# Nanobody swaps against Kriegella 2'-5' RNA ligase

Target, 2'-5' RNA ligase from Kriegella: MLFEFDSDINEYLVVVSPSETITNNVSFFKKLYHERFGRAHYINSKAHISLCHFDLLSSRESALKQEFDMYLNQLKGFEIGVSGFHGFQKNGLVYLKTEKEEIIRVQRLLTTVLRQRFHISKQIAQVLREPHITIARSNNDKQYTNSWNYFKDITYEHKFDVDRITVLRRKRTAATQKSSYKLAFEVVLGQC

Starting nanobody (both chains numbered sequentially): QVQLQESGGGLVQPGGSLRLSCAASGSTIRNFFLGWYRQPPGKQREWVATITIKGRTGYADSVKGRFAISRDNAKNTVYLQMNDLKPEDTAVYYCNAANREDGSWGQGTQVTVSS

A model of the two together, with the target as the first chain:
């Protein structure tokens, strides 16, 4: 049987999705940011905690799922907290801070699998290394200062359970605007 | 420069209701985002409710289904109807109004829920 070489490359974004309540609250904060401070990056994205981002041949996606399933089923689900608005002036980021220990453990496992099984090193560094839920990234210093002066005076405290991770994909294109991310698969964390 | 004054706070028994008002002056609220926030004793100020310029509302989980935010642009006033009050609702309640050009906080009104 003649195999055709599949050269299609997808961009993958691996995330934790917060609860429906937090997702709805963040959607309100993004809309408030847009209407009050103007257009900004991430203003239309769904709330998430980014774990890693990488390119992979579309033909390797089934193997990716199998490896992620095998390694992540060893991890017990966990609860994490969301604790207040923060600002990172250097990159213009306004975000919600999350507890980090368990999220970093998952990130390290994923990147170990990607490096050892798929020979993928880090390809794109995140703007902020700490686990977080982005509200928006400003286009300029004035927008950052105005938005942060509002959000710094507000606290937001919630907890949610993490029982899975979500793997999103989009086709990597050289010449056109990038398409939106779509669900590729989910990986359920182990019970024990 | 918009100025805000809250009123309608007080002492109420658990299960009771209060309606907070926030009267604005110096500008119309027509083009403002409006919100209610509260500061419980010994805690930081936390978000309670928001109403956008277009009238879309959002609520903190702890008050959803019990509280309702509304605006009356003709009276230059934003309201918070608080039903089924609980001791954990005890706080100083603050009104906020802002748009791209202007914004302020009210001075606060005390709500105490105690038997």
């Amino acid at each position: 049987m003649l195999f055709e070489f599949d050269s299609d490359i997808n961009e993958y974004l691996v995330v934790v999705s917060p609860s429906e309540t937090i997702t709805n609250n963040v959607s309100f904060f993004k809309k408030l940011y847009h209407e009050r401070f103007g257009r900004a990056h991430y203003i239309n994205s769904k709330a998430h905690i980014s774990l890693c981002h990488f390119d992979l041949l579309s033909s390797r996606e089934s193997a990716l799922k199998q490896e992620f399933d095998m390694y992540l089923n060893q991890l017990k689900g966990f609860e994490i907290g969301v604790s207040g608005f923060h600002g990172f002036q250097k990159n213009g980021l306004v975000y919600l801070k999350t507890e980090k220990e368990e999220i970093i453990r998952v990130q390290r496992l994923l990147t170990t699998v990607l490096r050892q099984r798929f020979h993928i090193s880090k390809q794109i560094a995140q703007v902020l290394r700490e686990p977080h839920i982005t509200i928006a990234r400003s286009n300029n210093d004035k927008q950052y200062t105005n938005s942060w002066n509002y959000f710094k005076d507000i606290t937001y405290e919630h907890k949610f359970d993490v029982d899975r991770i979500t793997v999103l994909r989009r086709k990597r294109t050289a010449a056109t605007q990038k398409s939106s991310y779509k669900l590729a698969f989910e990986v359920v964390l182990g019970q024990c | 420069q918009v100025q805000l004054q809250e009123s309608g706070g007080g002492l109420v028994q658990p299960g009771g209701s209060l309606r907070l008002s926030c009267a604005a002056s110096g500008s119309t609220i027509r083009n403002f985002f409006l919100g209610w926030y509260r500061q419980p004793p010994g805690k930081q100020r936390e978000w309670v409710a928001t109403i956008t310029i277009k009238g879309r509302t959002g609520y903190a989980d702890s008050v959803k289904g019990r509280f309702a935010i509304s605006r009356d642009n003709a009276k230059n006033t934003v309201y918070l109807q608080m039903n089924d009050l609980k001791p954990e609702d005890t706080a100083v309640y603050y009104c906020n109004a802002a748009n791209r050009e202007d914004g302020s906080w009210g001075q606060g009104t005390q709500v105490t829920v105690s038997s």

All structures and binding effects here are computed, not measured.

## Step 1: I53R

Problem: How does I53R, in the binder's CDR2, compare with the starting design?

Solution: It far outperforms the start in silico and becomes the baseline. Isoleucine only grazes the target's helical E35, whereas the long, positive arginine forms a salt bridge with it. Binder T50 also gains packing against target F28, and binder N99 a backbone hydrogen bond to target R36.

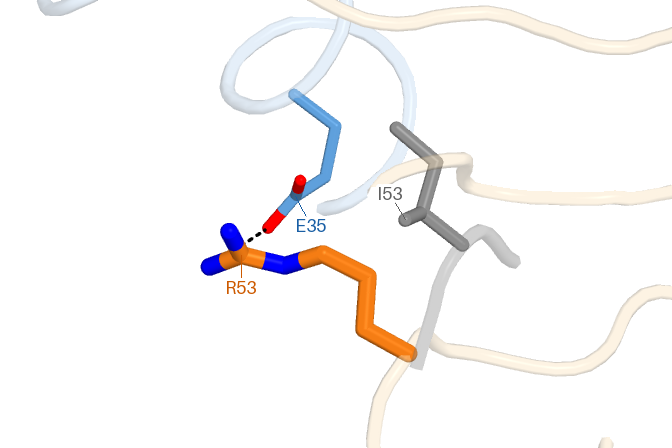
I53R beside target E35, with the old side chain gray, the new one orange and target residues blue. Here and below, any dashes link polar atoms that lie close in one sampled model; only those that persist from model to model count as bonds in the text.

## Step 2: G103Q

Problem: What does G103Q do in CDR3?

Solution: Computed binding drops sharply. Glycine lies just within reach of target R36, and with glutamine no reliable pose emerges. The loop may need glycine's small size or flexibility.

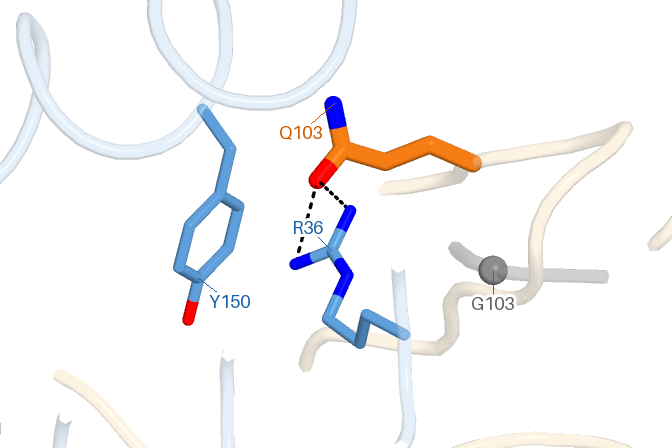
G103Q with target R36 and Y150.

## Step 3: A98D

Problem: How does the CDR3 swap A98D fare?

Solution: Predicted affinity is much lower. Alanine rests against target R36. Aspartate could in principle pair with that arginine, but the variant finds no convincing placement, perhaps because a carboxylate is costly to bury here.

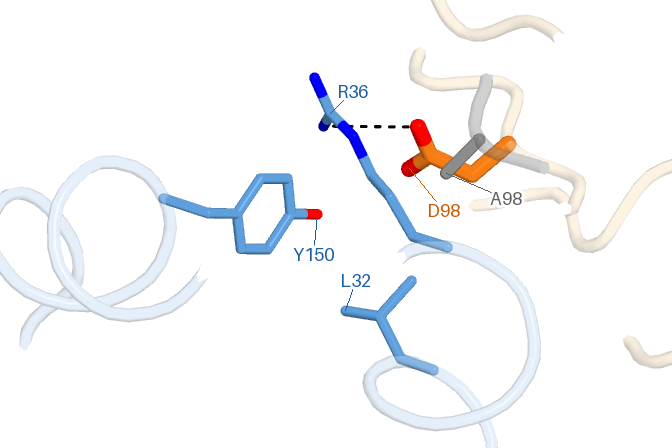
A98D with target L32, R36 and Y150.

## Step 4: G103D

Problem: What happens with G103D in CDR3?

Solution: It badly underperforms in silico. Despite a charge complementary to nearby target R36, aspartate leaves the pose uncertain, as glutamine did. Losing glycine is the likely common cause.

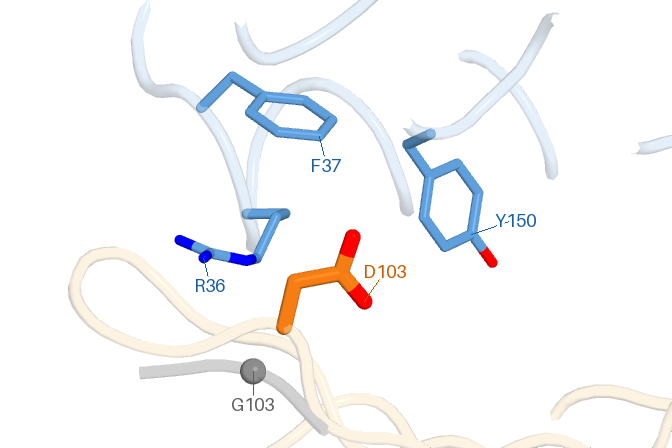
G103D laid onto the baseline pose, with target R36, F37 and Y150.

## Step 5: R53K

Problem: What follows from R53K in CDR2?

Solution: Computed binding goes down steeply. Lysine keeps the salt bridge to target E35, but binder N99 loses its backbone hydrogen bond to target R36. Charge alone seems insufficient, and arginine's broad guanidinium group may hold the loops in better alignment.

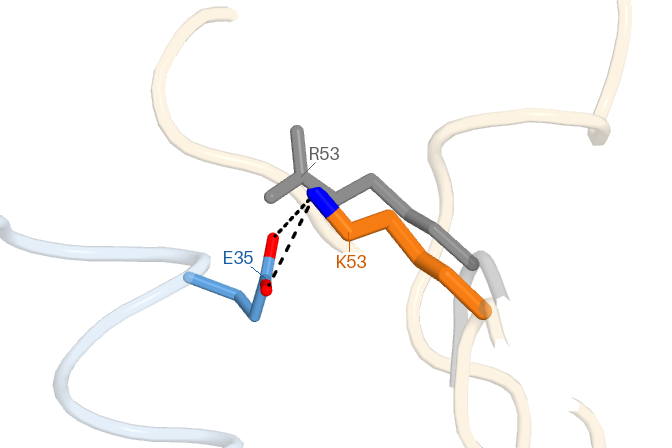
R53K with target E35.

## Step 6: R56K/A98Y/D102N

Problem: How does R56K in CDR2 combine with A98Y/D102N in CDR3?

Solution: Predicted affinity is far lower. In the baseline, binder R56 lies against target F28, while binder A98 packs against target R36 and D102 skims it. The variant has no dependable pose. Tyrosine might crowd the alanine site, but no single swap can be blamed.

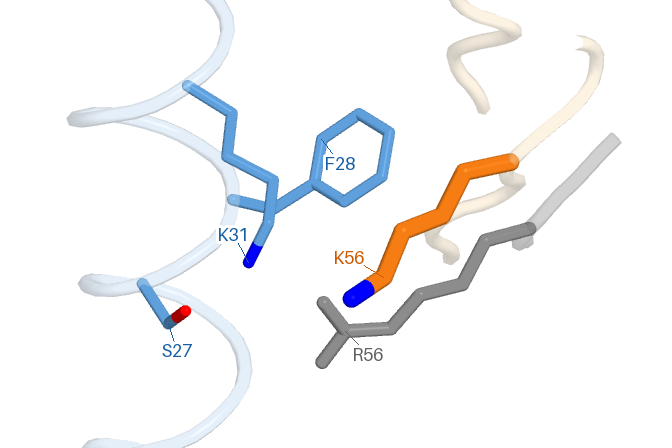
R56K with target S27, F28 and K31.

## Step 7: R53N/T57F/R100Q

Problem: What comes of R53N/T57F in CDR2 with R100Q in CDR3?

Solution: The trio underperforms heavily in silico, with no trustworthy pose. Asparagine cannot reproduce the salt bridge to target E35, and phenylalanine adds bulk where threonine brushes target F28. Glutamine replaces an arginine that bonds backbone to backbone with target E35 and touches G38. Any of these could contribute.

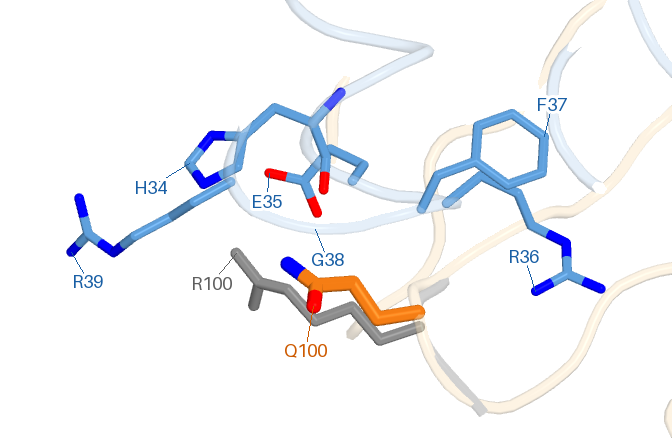
R100Q laid onto the baseline pose, with target H34, E35, R36, F37, G38 and R39.

## Step 8: G58R/Y59N/D102F

Problem: What is the effect of G58R/Y59N in CDR2 plus D102F in CDR3?

Solution: Computed binding falls a long way, and the pose becomes uncertain. The original residues make only glancing contact with target F28, N25 and R36, respectively. Those contacts do not explain the loss, though crowding or altered loop shape could.

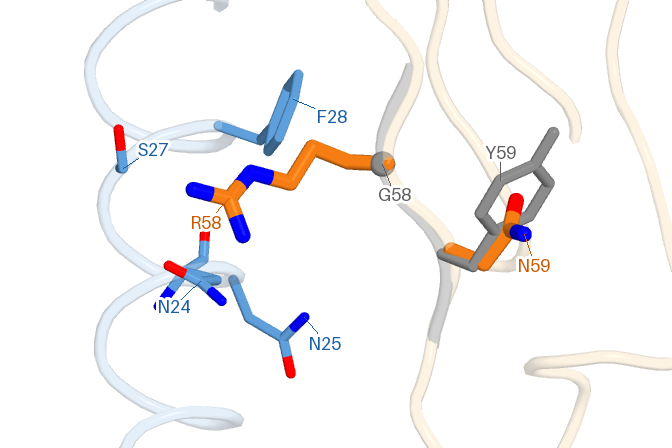
G58R/Y59N laid onto the baseline pose, with target N24, N25, S27 and F28.

## Step 9: F33M/T52L/D102E

Problem: How do F33M/T52L/D102E, one swap in each CDR, perform together?

Solution: Predicted affinity is higher, and all three join the baseline. Binder F33 covered target F28, K31, L32 and E35. L52 now takes over that helical patch, where threonine reached only F28. Flexible M33 packs against target L32, R36 and Y150, while binder E102 has no lasting contact.

The pose shifts, with binder W47 gaining target F28 and I154, and binder T50 gaining target L32. Framework Y37 leaves target I154, and framework Q44 and R45 leave target T155. Better hydrophobic fit is a plausible cause, though no swap is isolated.

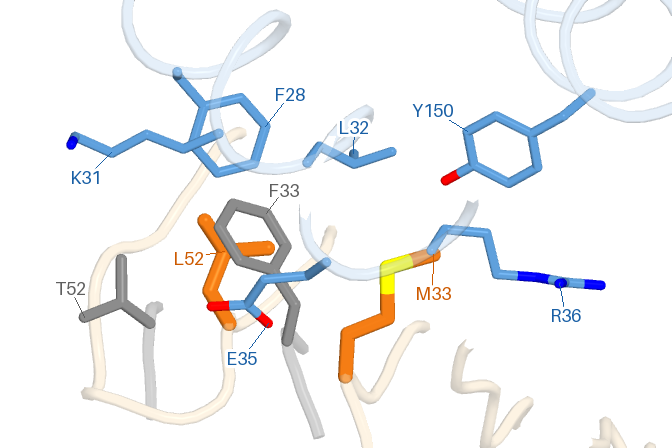
F33M/T52L with target F28, K31, L32, E35, R36 and Y150.

## Step 10: K54S

Problem: What does K54S do in CDR2?

Solution: Computed binding goes down. Both residues only graze target E35, and binder D61 even gains a hydrogen bond to target E157's backbone. The contacts leave this unexplained, although lysine may attract E35 from a distance.

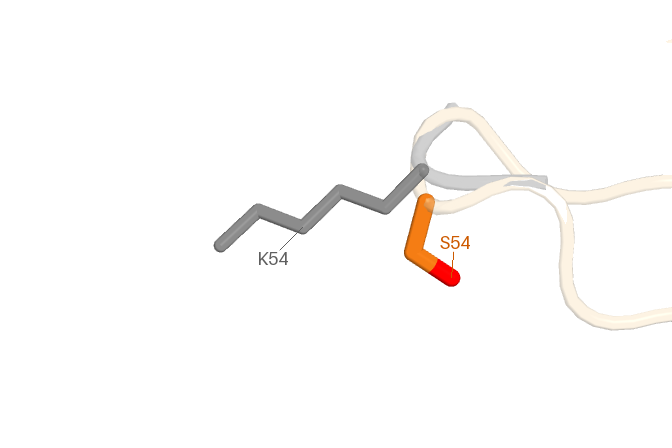
K54S, with no target residue close enough to draw.

## Step 11: R56K

Problem: How does the CDR2 swap R56K fare alone?

Solution: It underperforms in silico. In this baseline, arginine hydrogen-bonds to target S27 and the backbone of N24, and packs along S27, F28 and K31. Lysine keeps only F28. Arginine's reach and extra hydrogen-bond donors apparently outweigh its closeness to the positive target K31.

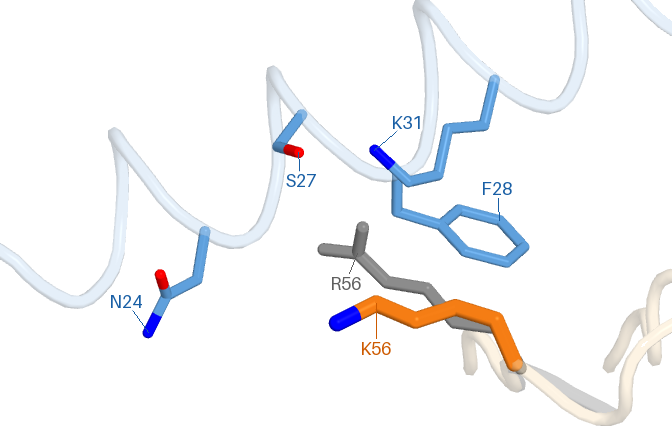
R56K with target N24, S27, F28 and K31.

## Step 12: R56E/A98Q/N99V

Problem: What results from R56E in CDR2 with A98Q/N99V in CDR3?

Solution: Predicted affinity is much lower, and no credible pose remains. Glutamate might complement target K31 but cannot donate arginine's hydrogen bonds. Glutamine enlarges the alanine against target R36, and valine replaces an asparagine skimming target E35 and R36. Their effects cannot be separated.

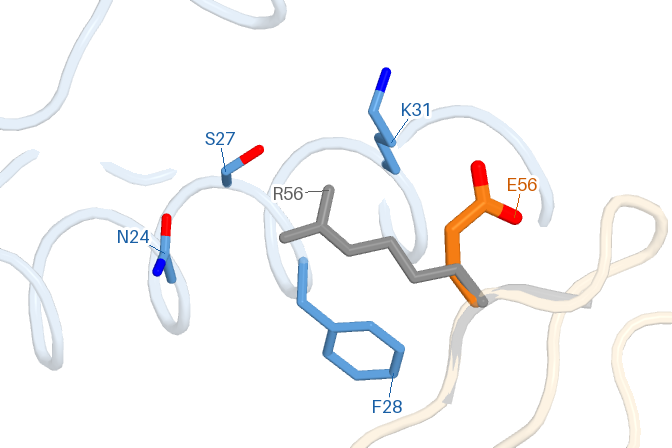
R56E laid onto the baseline pose, with target N24, S27, F28 and K31.

## Step 13: L52H

Problem: What changes with L52H in CDR2?

Solution: Computed binding goes down sharply. Leucine's packing across target F28, K31, L32 and E35 dwindles to histidine's faint contact with K31 and E35. The pose shifts, pulling binder M33 off target R36 and Y150. A flat, polar ring probably suits this largely nonpolar surface poorly.

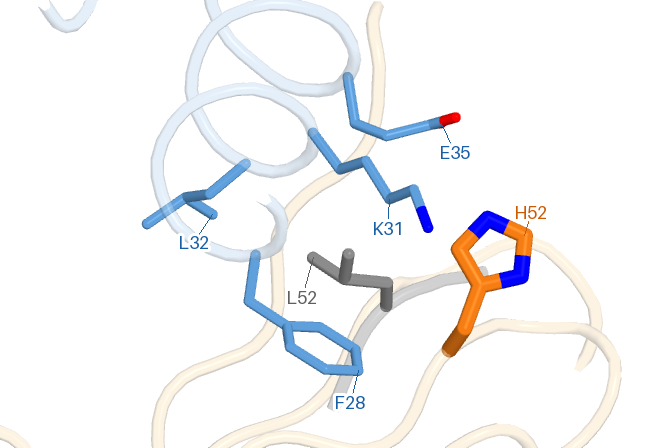
L52H with target F28, K31, L32 and E35.

## Step 14: R53G

Problem: How does R53G in CDR2 compare?

Solution: It underperforms by a wide margin in silico. Arginine engages target E35 through a salt bridge, packing and a backbone hydrogen bond. Glycine removes the side chain and leaves no reliable pose, supporting arginine's role as an anchor.

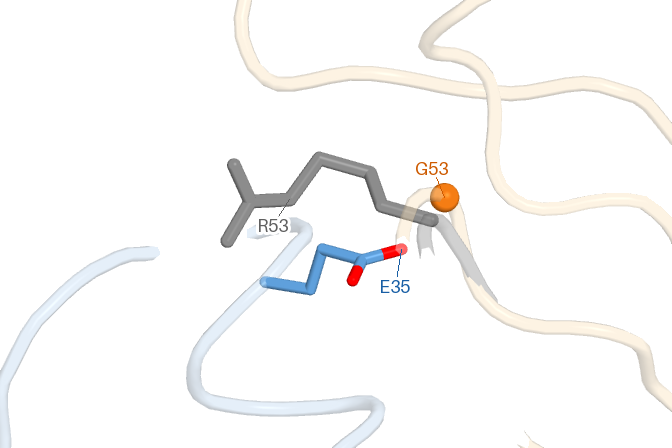
R53G with target E35.

## Step 15: R100E

Problem: What is the result of R100E in CDR3?

Solution: Predicted affinity is far lower. Arginine hydrogen-bonds to both the side chain and backbone of target H34 and rests against G38. With glutamate the pose is unresolved, plausibly because it lacks those donors and brings negative charge near target E35.

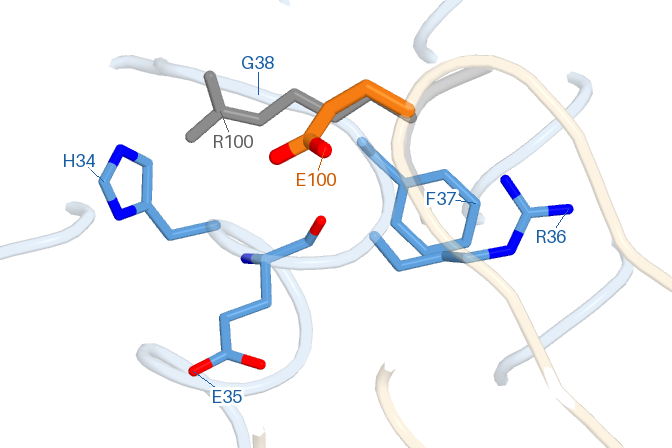
R100E laid onto the baseline pose, with target H34, E35, R36, F37 and G38.

## Step 16: G58H

Problem: How does G58H perform in CDR2?

Solution: Computed binding falls steeply. Histidine packs against target F28, which glycine only brushed, but the pose shifts. Framework contacts with target T155 return, while binder M33 loses target R36 and Y150, and binder W47 loses target I154. The added bulk seems to displace better packing.

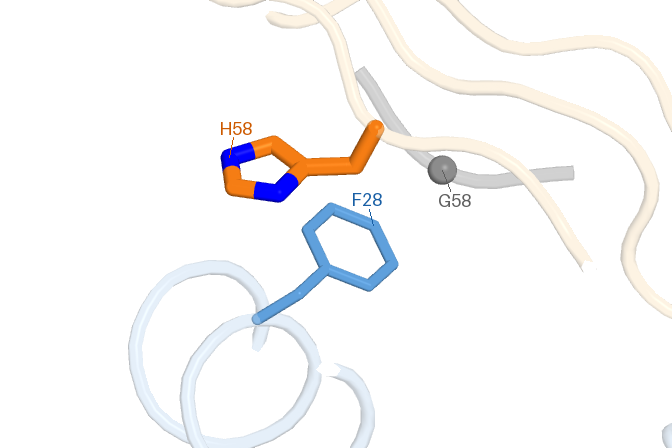
G58H with target F28.

## What this target wants

The best design carries F33M/T52L/I53R/D102E and far outperforms the start in silico, with moderate confidence in its predicted interface.

Its sequence: QVQLQESGGGLVQPGGSLRLSCAASGSTIRNFMLGWYRQPPGKQREWVATILRKGRTGYADSVKGRFAISRDNAKNTVYLQMNDLKPEDTAVYYCNAANREEGSWGQGTQVTVSS

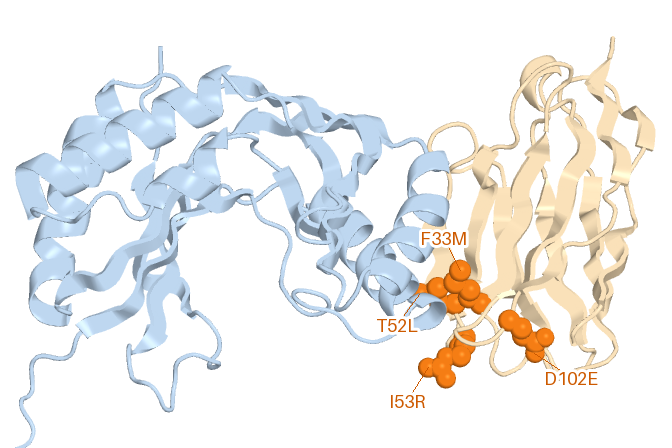
The final complex, with the target pale blue, the binder pale orange and side chains differing from the start as orange spheres.

The predictions favor hydrophobic packing around target F28, F29, L32 and Y150, supplied by binder M33, W47, T50 and L52. Binder Y37 and D61 add hydrogen bonds to target Y150 and H158, though neither was varied.

Around that core they favor arginine at binder 53 for target E35, at 56 for target N24 and S27, and at 100 for target H34. Binder 54 does better as lysine than serine, and small residues suit G58, A98 and G103.

They argue against lysine at 53 or 56, histidine at 52 or 58, glutamate at 100, and aspartate at 98 or 103, even with target R36 nearby.